Student: The target is a winged helix-turn-helix protein from Alicyclobacillus: MRHFVRHGRVMCPRRGLIDVDVCFYCSYLHQVELDKPGPFITCTAPPPATEAERVAYERLGILELAEAIGNVSEACRERGISRKWFYQLKHRFEQEGLQGLAGRSRRPKK

The starting antibody Fv, numbered sequentially along each chain, is: VH: EVQLVESGGGLVQPGRSLRLSCTASGFTFSDYDMDWVRQAPGKGLEWVAEISIKADKYHTEYAESVKGRFTISRDDSKSIVYLQMNSLRTEDTALYYCTRVENEEDPKNNYWWLDVWGKGTTVTVSS VL: DIQMTQSPSSVSASVGDRVTITCRASQSVRSVLNWYQQKPGKAPKLLIYKASSLQSGVPSRFSGSGSGTDFTLTISSLQPEDFASYFCQQTLAWGGTFGGGTKVEME

This is the structural model for those sequences.
């Protein structure tokens, strides 16, 4: 499936909007065409098997976008999330890796 | 009953220090981020500082107006949040509220709000 | 920094009136916006979170609407206990930013 690149960014089926440079380290990358009008990549990534996996990869994509562009505020604006949420996700990933990015149950009020 | 009780306010001269305390009860304190919000006499609300939970490595953030002078900290074993206020200025005169941060997470975002407020403790900085 | 502009700064109203208070953000805060009520000499109290979700124990005459940059708090039929100041807060940025407040007074 073709994923068109715009302004150096691509919509990953697993991670959401990411810097295309992230794709160059992905084992699912199949084809790259960046030298012609309508630049794109193709990948063989399967859709997420579970909702938890989908959520975890989407959140990982947010962290990777910020790292690739070097600007947390811009990454948050692009993904429509708060900077506070970004740093919470970053800390979860540092502690538990991809599993820490899976959704958590809503905390009940006491 | 969920409660937050602030203490440590008073009258001090500019350049001096105060330490505010907020004692929490009626909930699992260690599960909640905690904020300080202040209100100058006859004015609106101004966020001052926040400290996150242990799982978020007790991350702190400060309003630009207090950064470098104020330090927020917490003691989960005592259910207390502190605000150390150094180099106080007359513009720091306010009623200081301790607040509990509640949140809701969805796959894309984390929403939060200040669902419990203390009665506040008054800090007056005057020569 | 996200600037929050709240209007009006005050409104005179009578019991039974419909009161509308607006809050405008300098950039989109999506739905990450809360409303608080503060009566004289009292601490603020949460009314609405996530733009439109009513906090437990808040009367249904209070409602919130909007997304992006423009938000509205509405009191459908003002009651005597509703004379107070009202503050919006965005929490998209760290700590959040409060609006300047709206005082609802008896006419």
């Amino acid at each position: 499936m073709r994923h068109f690149v715009r302004h150096g960014r691509v919509m990953c089926p697993r991670r959401g909007l990411i810097d295309v440079d992230v794709c160059f380290y992905c084992s699912y990358l199949h084809q790259v065409e960046l030298d012609k009008p309508g630049p794109f990549i193709t990948c063989t990534a399967p859709p997420p098997a579970t909702e938890a996996e989908r959520v975890a990869y989407e959140r990982l994509g947010i962290l990777e976008l910020a790292e690739a562009i070097g600007n947390v505020s811009e990454a948050c604006r692009e993904r429509g999330i708060s900077r506070k949420w970004f740093y919470q996700l970053k800390h979860r990933f540092e502690q538990e890796g991809l599993q820490g990015l899976a959704g958590r149950s809503r905390r009940p009020k006491k | 009953e969920v409660q937050l009780v602030e203490s440590g306010g008073g009258l001090v001269q500019p350049g001096r220090s105060l330490r505010l305390s907020c004692t929490a009860s009626g909930f699992t304190f260690s599960d909640y981020d905690m904020d300080w919000v202040r209100q100058a006499p006859g004015k609106g609300l101004e966020w001052v500082a926040e400290i996150s939970i242990k799982a978020d490595k007790y991350h702190t953030e400060y309003a630009e107006s207090v950064k470098g002078r104020f330090t927020i900290s917490r003691d989960d074993s005592k259910s207390i949040v502190y605000l150390q206020m150094n180099s106080l200025r007359t513009e720091d005169t306010a009623l200081y509220y301790c607040t509990r941060v509640e949140n809701e997470e969805d796959p894309k975002n984390n929403y939060w709000w200040l669902d419990v407020w203390g009665k506040g403790t008054t800090v007056t900085v005057s020569s | 920094d996200i600037q929050m502009t709240q209007s009006p700064s005050s409104v005179s109203a009578s019991v039974g009136d419909r009161v509308t208070i607006t809050c405008r953000a300098s950039q989109s805060v999506r739905s990450v916006l809360n409303w608080y009520q503060q009566k004289p000499g009292k601490a603020p109290k949460l009314l609405i979170y996530k733009a439109s979700s009513l906090q437990s124990g808040v009367p249904s005459r209070f409602s919130g609407s909007g997304s992006g940059t423009d938000f509205t708090l509405t009191i459908s039929s003002l009651q005597p206990e509703d004379f107070a100041s009202y503050f919006c807060q965005q929490t998209l940025a760290w700590g959040g930013t409060f609006g300047g407040g709206t005082k609802v007074e008896m006419e």

Tutor: Every structure and binding outcome here is a computed prediction, and none is measured.

Student: Is the interaction likely to be reinforced by VH Glu50→Arg + Glu102→Leu? VH Glu50 forms a salt bridge with target Lys84, and VH Glu102 rests against target Lys109.

Tutor: No, it is likely undermined, so the starting design remains the parent, meaning the best design so far. The mutant has no reliable modelled pose. Arginine would put a positive charge beside target Lys84, a plausible source of repulsion, but the effects of the two swaps cannot be separated.

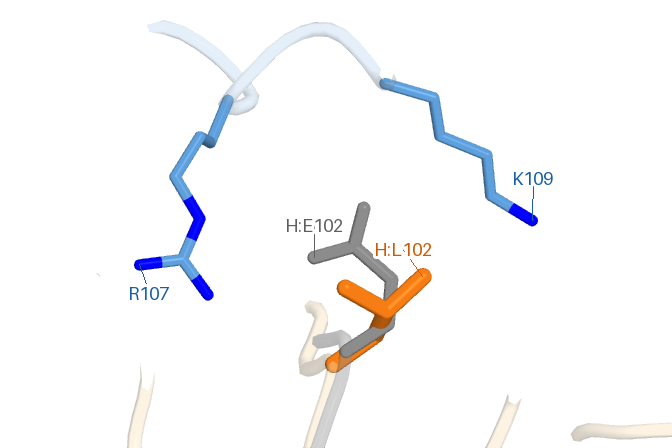
VH Glu102→Leu is laid onto the parent's pose near target Arg107 and Lys109, with the old side chain gray, the new one orange and target residues blue. In every panel, a dashed line is a polar contact in that particular model; some don't hold up in repeat predictions, and the text doesn't count them.

Student: Does VH Thr28→Val + Asn110→Ser bind less or more avidly in the prediction? VH Thr28 has no steady contact, while VH Asn110 lies against target Trp85 and hydrogen-bonds to target Gln88.

Tutor: About equally avidly, by prediction, so the parent stays. The new contacts are uncertain, but the result suggests that neither original side chain is essential.

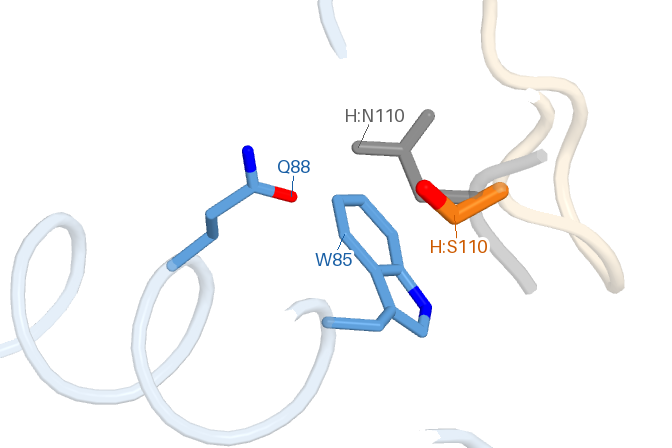
VH Asn110→Ser is shown with target Trp85 and Gln88.

Student: Should VH Asn110→Ile bind worse than the parent? It puts a hydrocarbon side chain where the amide meets target Trp85 and Gln88.

Tutor: No, it should bind about the same, and it is not kept. Isoleucine still touches target Trp85 but loses the hydrogen bond. Elsewhere, VH Asp56 and Lys57 gain contacts with target His91, and VH His59 with target Tyr87. These may offset the loss, or that bond may simply be worth little.

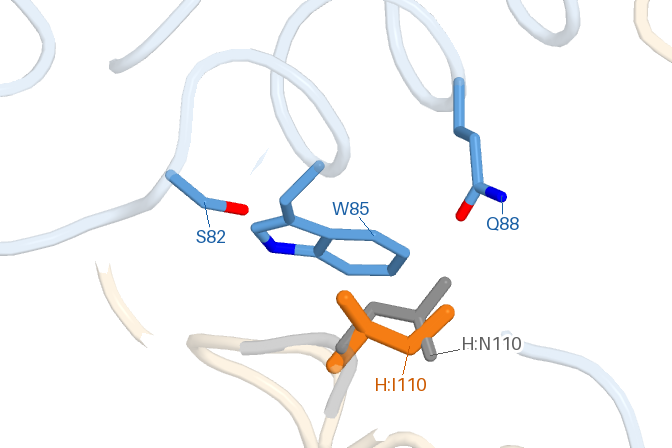
VH Asn110→Ile is shown with target Ser82, Trp85 and Gln88.

Student: VH Glu104, in CDR-H3, has no steady partner on the target. Is VH Glu104→Tyr likely to reinforce the interaction?

Tutor: No, it is likely left as is, and the parent stands. The mutant cannot be placed with confidence, so there is no evidence that the ring finds a useful surface.

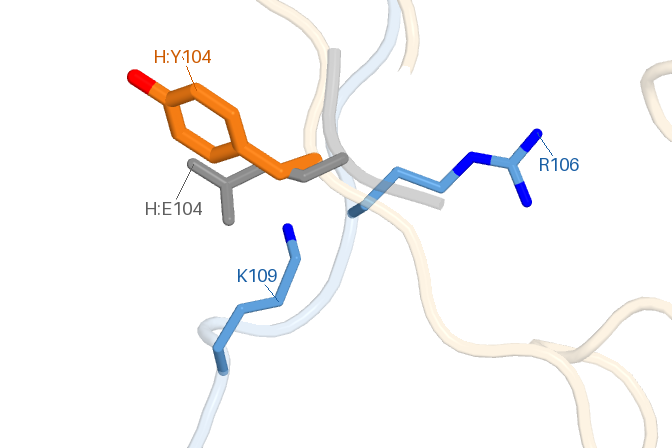
VH Glu104→Tyr is shown with target Arg106 and Lys109.

Student: VH Asp33, in CDR-H1, forms a salt bridge with target Lys84. Is VH Asp33→Leu expected to bind less or more avidly?

Tutor: Less avidly, the prediction says, so it is dropped. No dependable pose emerges, but leucine cannot pair with a charge, and this parent probably relies on that pairing to hold the target's lysine.

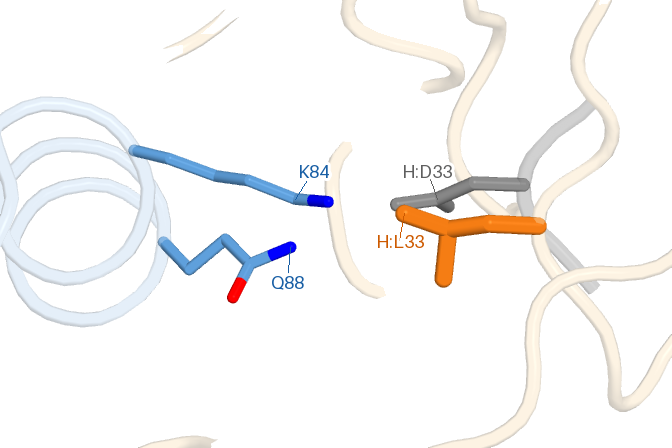
VH Asp33→Leu is shown with target Lys84 and Gln88.

Student: Should VH Glu105→Trp + Trp112→Thr bind worse? In CDR-H3, VH Glu105 makes salt bridges to target Arg59 and Arg92 and touches target Trp85, while VH Trp112 leans on target Lys84.

Tutor: Yes, it should bind worse than the parent, which stays. Its contacts are unresolved. One swap removes an acid from between two arginines and the other removes a broad packing surface, so either or both could be responsible.

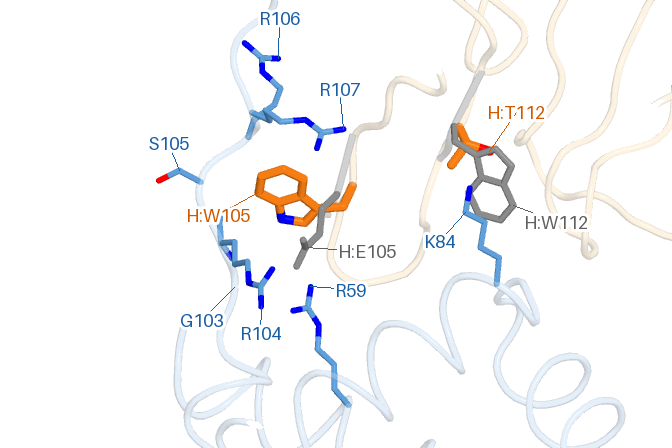
VH Glu105→Trp + Trp112→Thr is laid onto the parent's pose near target Arg59, Lys84 and Gly103 through Arg107.

Student: Is the interaction likely to be reinforced by VH Asp33→Thr + Glu105→Asp? The first position pairs with target Lys84, the second with target Arg59 and Arg92.

Tutor: No, it is likely undermined, and neither swap is kept. Without a trustworthy pose, the reasons are inferences. Threonine lacks the charge that suits the lysine, and aspartate, one carbon shorter than glutamate, may struggle to reach both arginines.

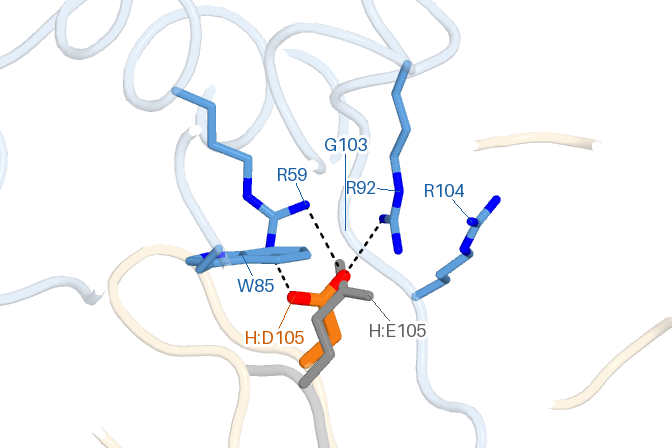
VH Glu105→Asp is shown with target Arg59, Trp85, Arg92, Gly103 and Arg104.

Student: What about VH Glu105→Gln + Trp113→Tyr? VH Glu105 bridges those two target arginines, and VH Trp113 only grazes target Lys109. Is predicted binding less or more avid?

Tutor: It is predicted to be less avid, so the parent stays. The pose is again uncertain. Glutamine has nearly the shape of glutamate without the charge, which makes the lost salt bridges the likelier cause, though the second swap may contribute.

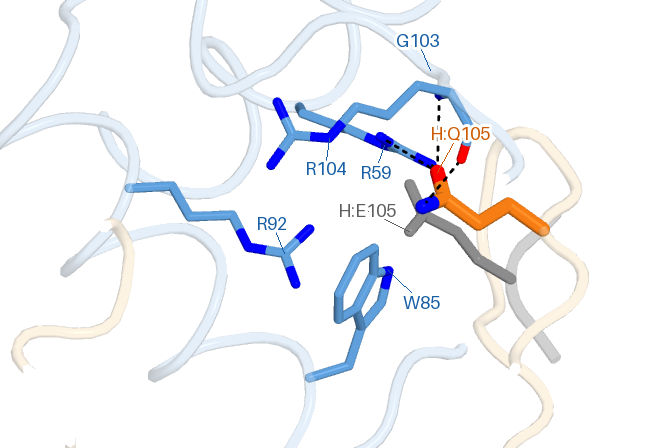
VH Glu105→Gln is shown with target Arg59, Trp85, Arg92, Gly103 and Arg104.

Student: VH Phe27, in CDR-H1, makes no lasting contact with the target. Should VH Phe27→Ile bind worse?

Tutor: No, it should bind about the same, and it is not carried forward. Isoleucine makes no lasting contact either. VH Tyr32 now touches target Lys109 and VH Asp56 hydrogen-bonds to target Gln88, a reminder that extra modelled contacts need not improve predicted binding.

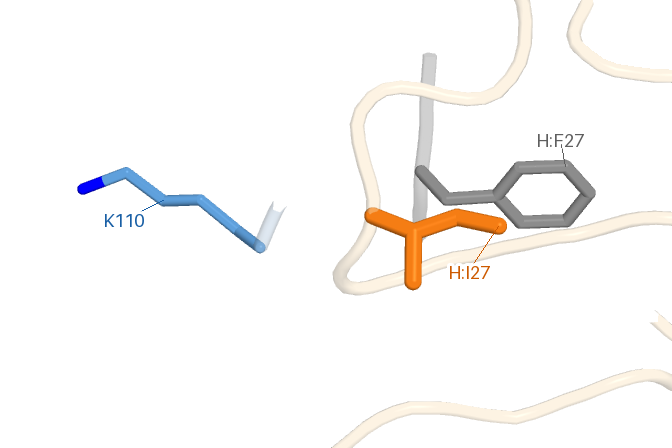
VH Phe27→Ile is shown with target Lys110.

Student: VH Asp56, in CDR-H2, only brushes target Gln88 and His91 in the parent. Is VH Asp56→Tyr likely to reinforce the interaction?

Tutor: Yes, it is likely reinforced, and this mutant becomes the parent. The tyrosine lies against target Gln88 and His91 and hydrogen-bonds to target Arg92. VH Lys57 trades its salt bridge with target Glu94 for contact with target His91, and VH Trp112 gains contact with target Trp85. The larger ring probably covers a helix surface that aspartate could hardly reach, while offering a polar tip.

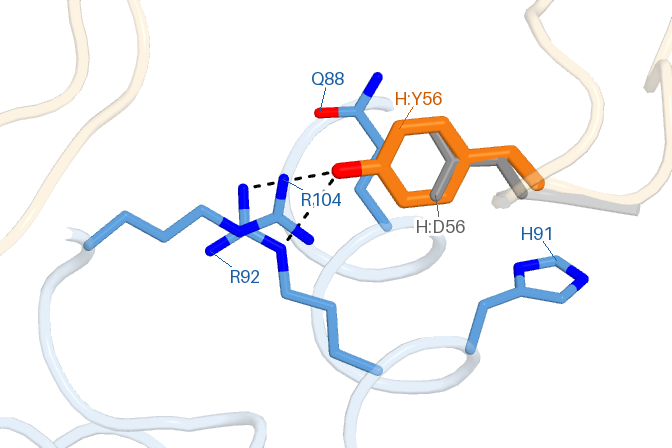
VH Asp56→Tyr is shown with target Gln88, His91, Arg92 and Arg104.

Student: VH Pro107, in CDR-H3, sits against target Val55, and its backbone hydrogen-bonds to target Arg59. Is VH Pro107→Phe expected to bind less or more avidly than the new parent?

Tutor: Less avidly, by prediction, so proline stays. The mutant settles into no convincing pose. Phenylalanine may be too bulky here, or the loop may need proline's rigidity to present its backbone to the arginine.

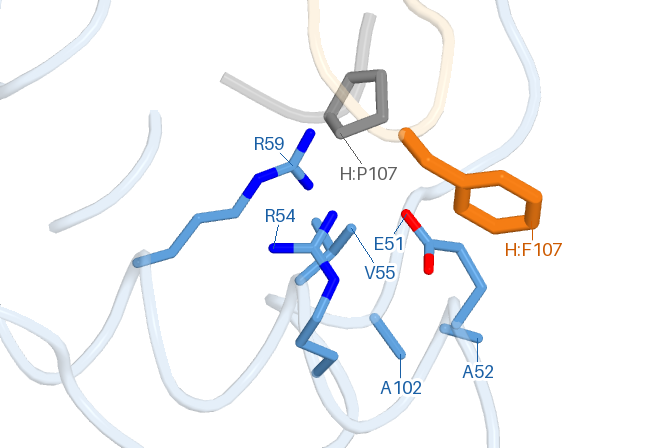
VH Pro107→Phe is shown with target Glu51, Ala52, Arg54, Val55, Arg59 and Ala102.

Student: Should VH Asn110→Met bind worse? The asparagine still touches target Trp85 and hydrogen-bonds to target Gln88.

Tutor: No, it should bind about the same, leaving the parent unchanged. Methionine keeps the contact with target Trp85 without the hydrogen bond. Backbone hydrogen bonds from VH Pro107 to target Arg59 and from VH Lys108 to target Trp85 also disappear. Hydrophobic packing may roughly repay those losses.

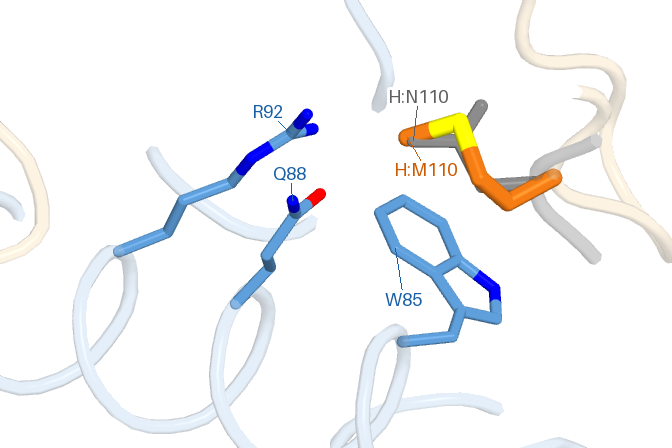
VH Asn110→Met is shown with target Trp85, Gln88 and Arg92.

Student: Is the interaction likely to be reinforced by VH Asn110→Tyr + VL Ala93→Leu? That is the same asparagine beside target Trp85 and Gln88, plus a CDR-L3 alanine with no steady contact.

Tutor: Yes, it is likely reinforced, and both swaps enter the parent. VH Tyr110 packs against target Lys84, Trp85 and Gln88 and keeps a hydrogen bond to that glutamine, while VL Leu93 meets target Ile81. The pose shifts, bringing VH His59 onto target Tyr87 and VH Glu61 onto target Arg83. VH Glu102 leaves target Lys109, and the backbone hydrogen bonds from VH Pro107 and Lys108 are lost. Broader packing plausibly explains the gain, but neither swap can take the credit alone.

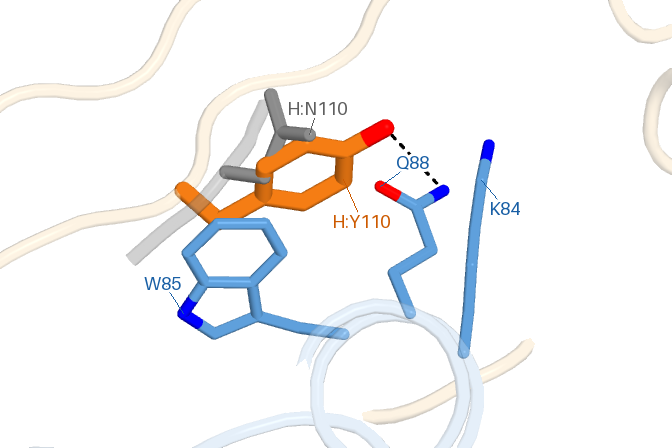
VH Asn110→Tyr is shown with target Lys84, Trp85 and Gln88.

Student: VL Trp94, in CDR-L3, rests on target Arg83. Is VL Trp94→Glu predicted to bind less or more avidly?

Tutor: More avidly, in the prediction, so it becomes the parent. The glutamate merely skims target Ser82, and the contacts do not explain the gain. An acid may suit the positive charge around target Arg83 and Lys84, but that is conjecture.

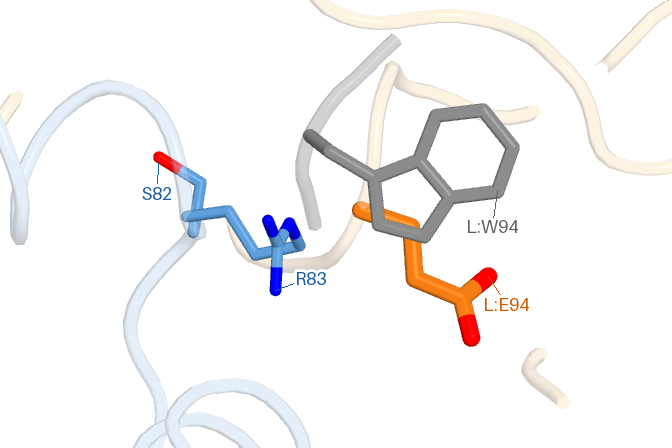
VL Trp94→Glu is shown with target Ser82 and Arg83.

Student: VH Asp33 still forms its salt bridge with target Lys84. Should VH Asp33→Leu bind worse when made on this parent?

Tutor: No, it should bind about the same, and the parent keeps aspartate. Leucine makes only glancing contact with target Lys84 and Gln88, while VH Trp112 comes to rest on that lysine. The same swap weakens predicted binding in the starting design, so the packing added since then may make this salt bridge less necessary.

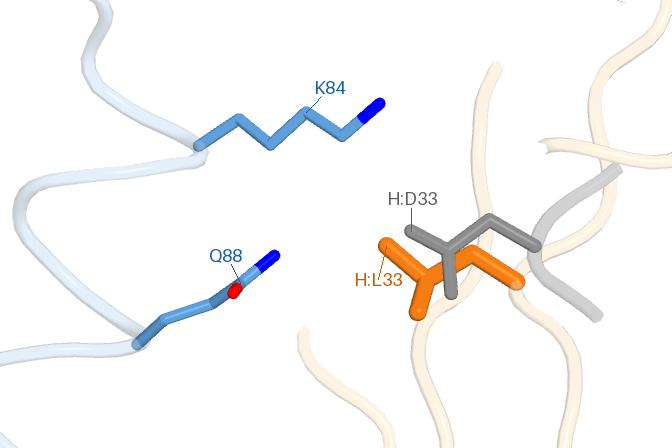
VH Asp33→Leu is shown with target Lys84 and Gln88.

Student: Which design is best overall?

Tutor: The one carrying VH Asp56→Tyr + VH Asn110→Tyr + VL Ala93→Leu + VL Trp94→Glu. It is predicted to bind far better than the start, with moderate confidence in its modelled interface. Its sequence is: VH: EVQLVESGGGLVQPGRSLRLSCTASGFTFSDYDMDWVRQAPGKGLEWVAEISIKAYKYHTEYAESVKGRFTISRDDSKSIVYLQMNSLRTEDTALYYCTRVENEEDPKNYYWWLDVWGKGTTVTVSS VL: DIQMTQSPSSVSASVGDRVTITCRASQSVRSVLNWYQQKPGKAPKLLIYKASSLQSGVPSRFSGSGSGTDFTLTISSLQPEDFASYFCQQTLLEGGTFGGGTKVEME

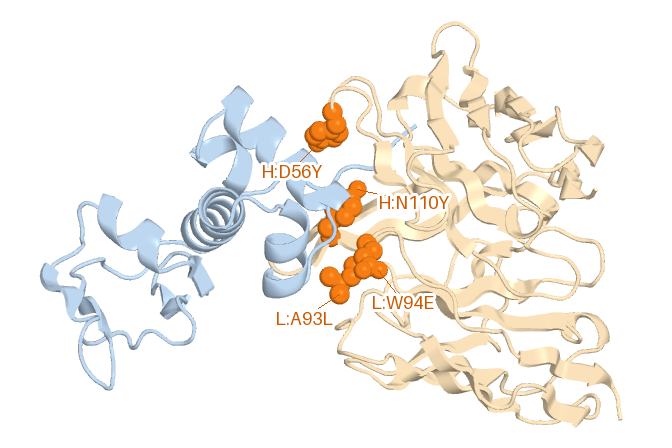
The whole final complex is shown with the target pale blue, the binder pale orange and the side chains that differ from the start as orange spheres.

Student: What does this target want from a binder?

Tutor: The predictions favor acids facing its basic residues: VH Asp33 and Glu50 at target Lys84, VH Glu105 between target Arg59 and Arg92, and framework VH Glu61 at target Arg83. Along the target helix from Lys84 to Arg92, they favor rings that both pack and hydrogen-bond. That means tyrosine at VH 56, and tyrosine at VH 110 together with leucine at VL 93 against target Ile81. They also prefer proline at VH 107 beside target Val55, and glutamate over tryptophan at VL 94.

Swaps at VH 27, 28 and 104, which lack steady contacts, make little predicted difference, as do serine, isoleucine and methionine at VH 110. The predictions argue against phenylalanine at VH 107 and, though only from paired swaps, against arginine at VH 50 or replacing VH Glu105. Removing the acid at VH 33 appears tolerable only once the rest of the interface offers more support.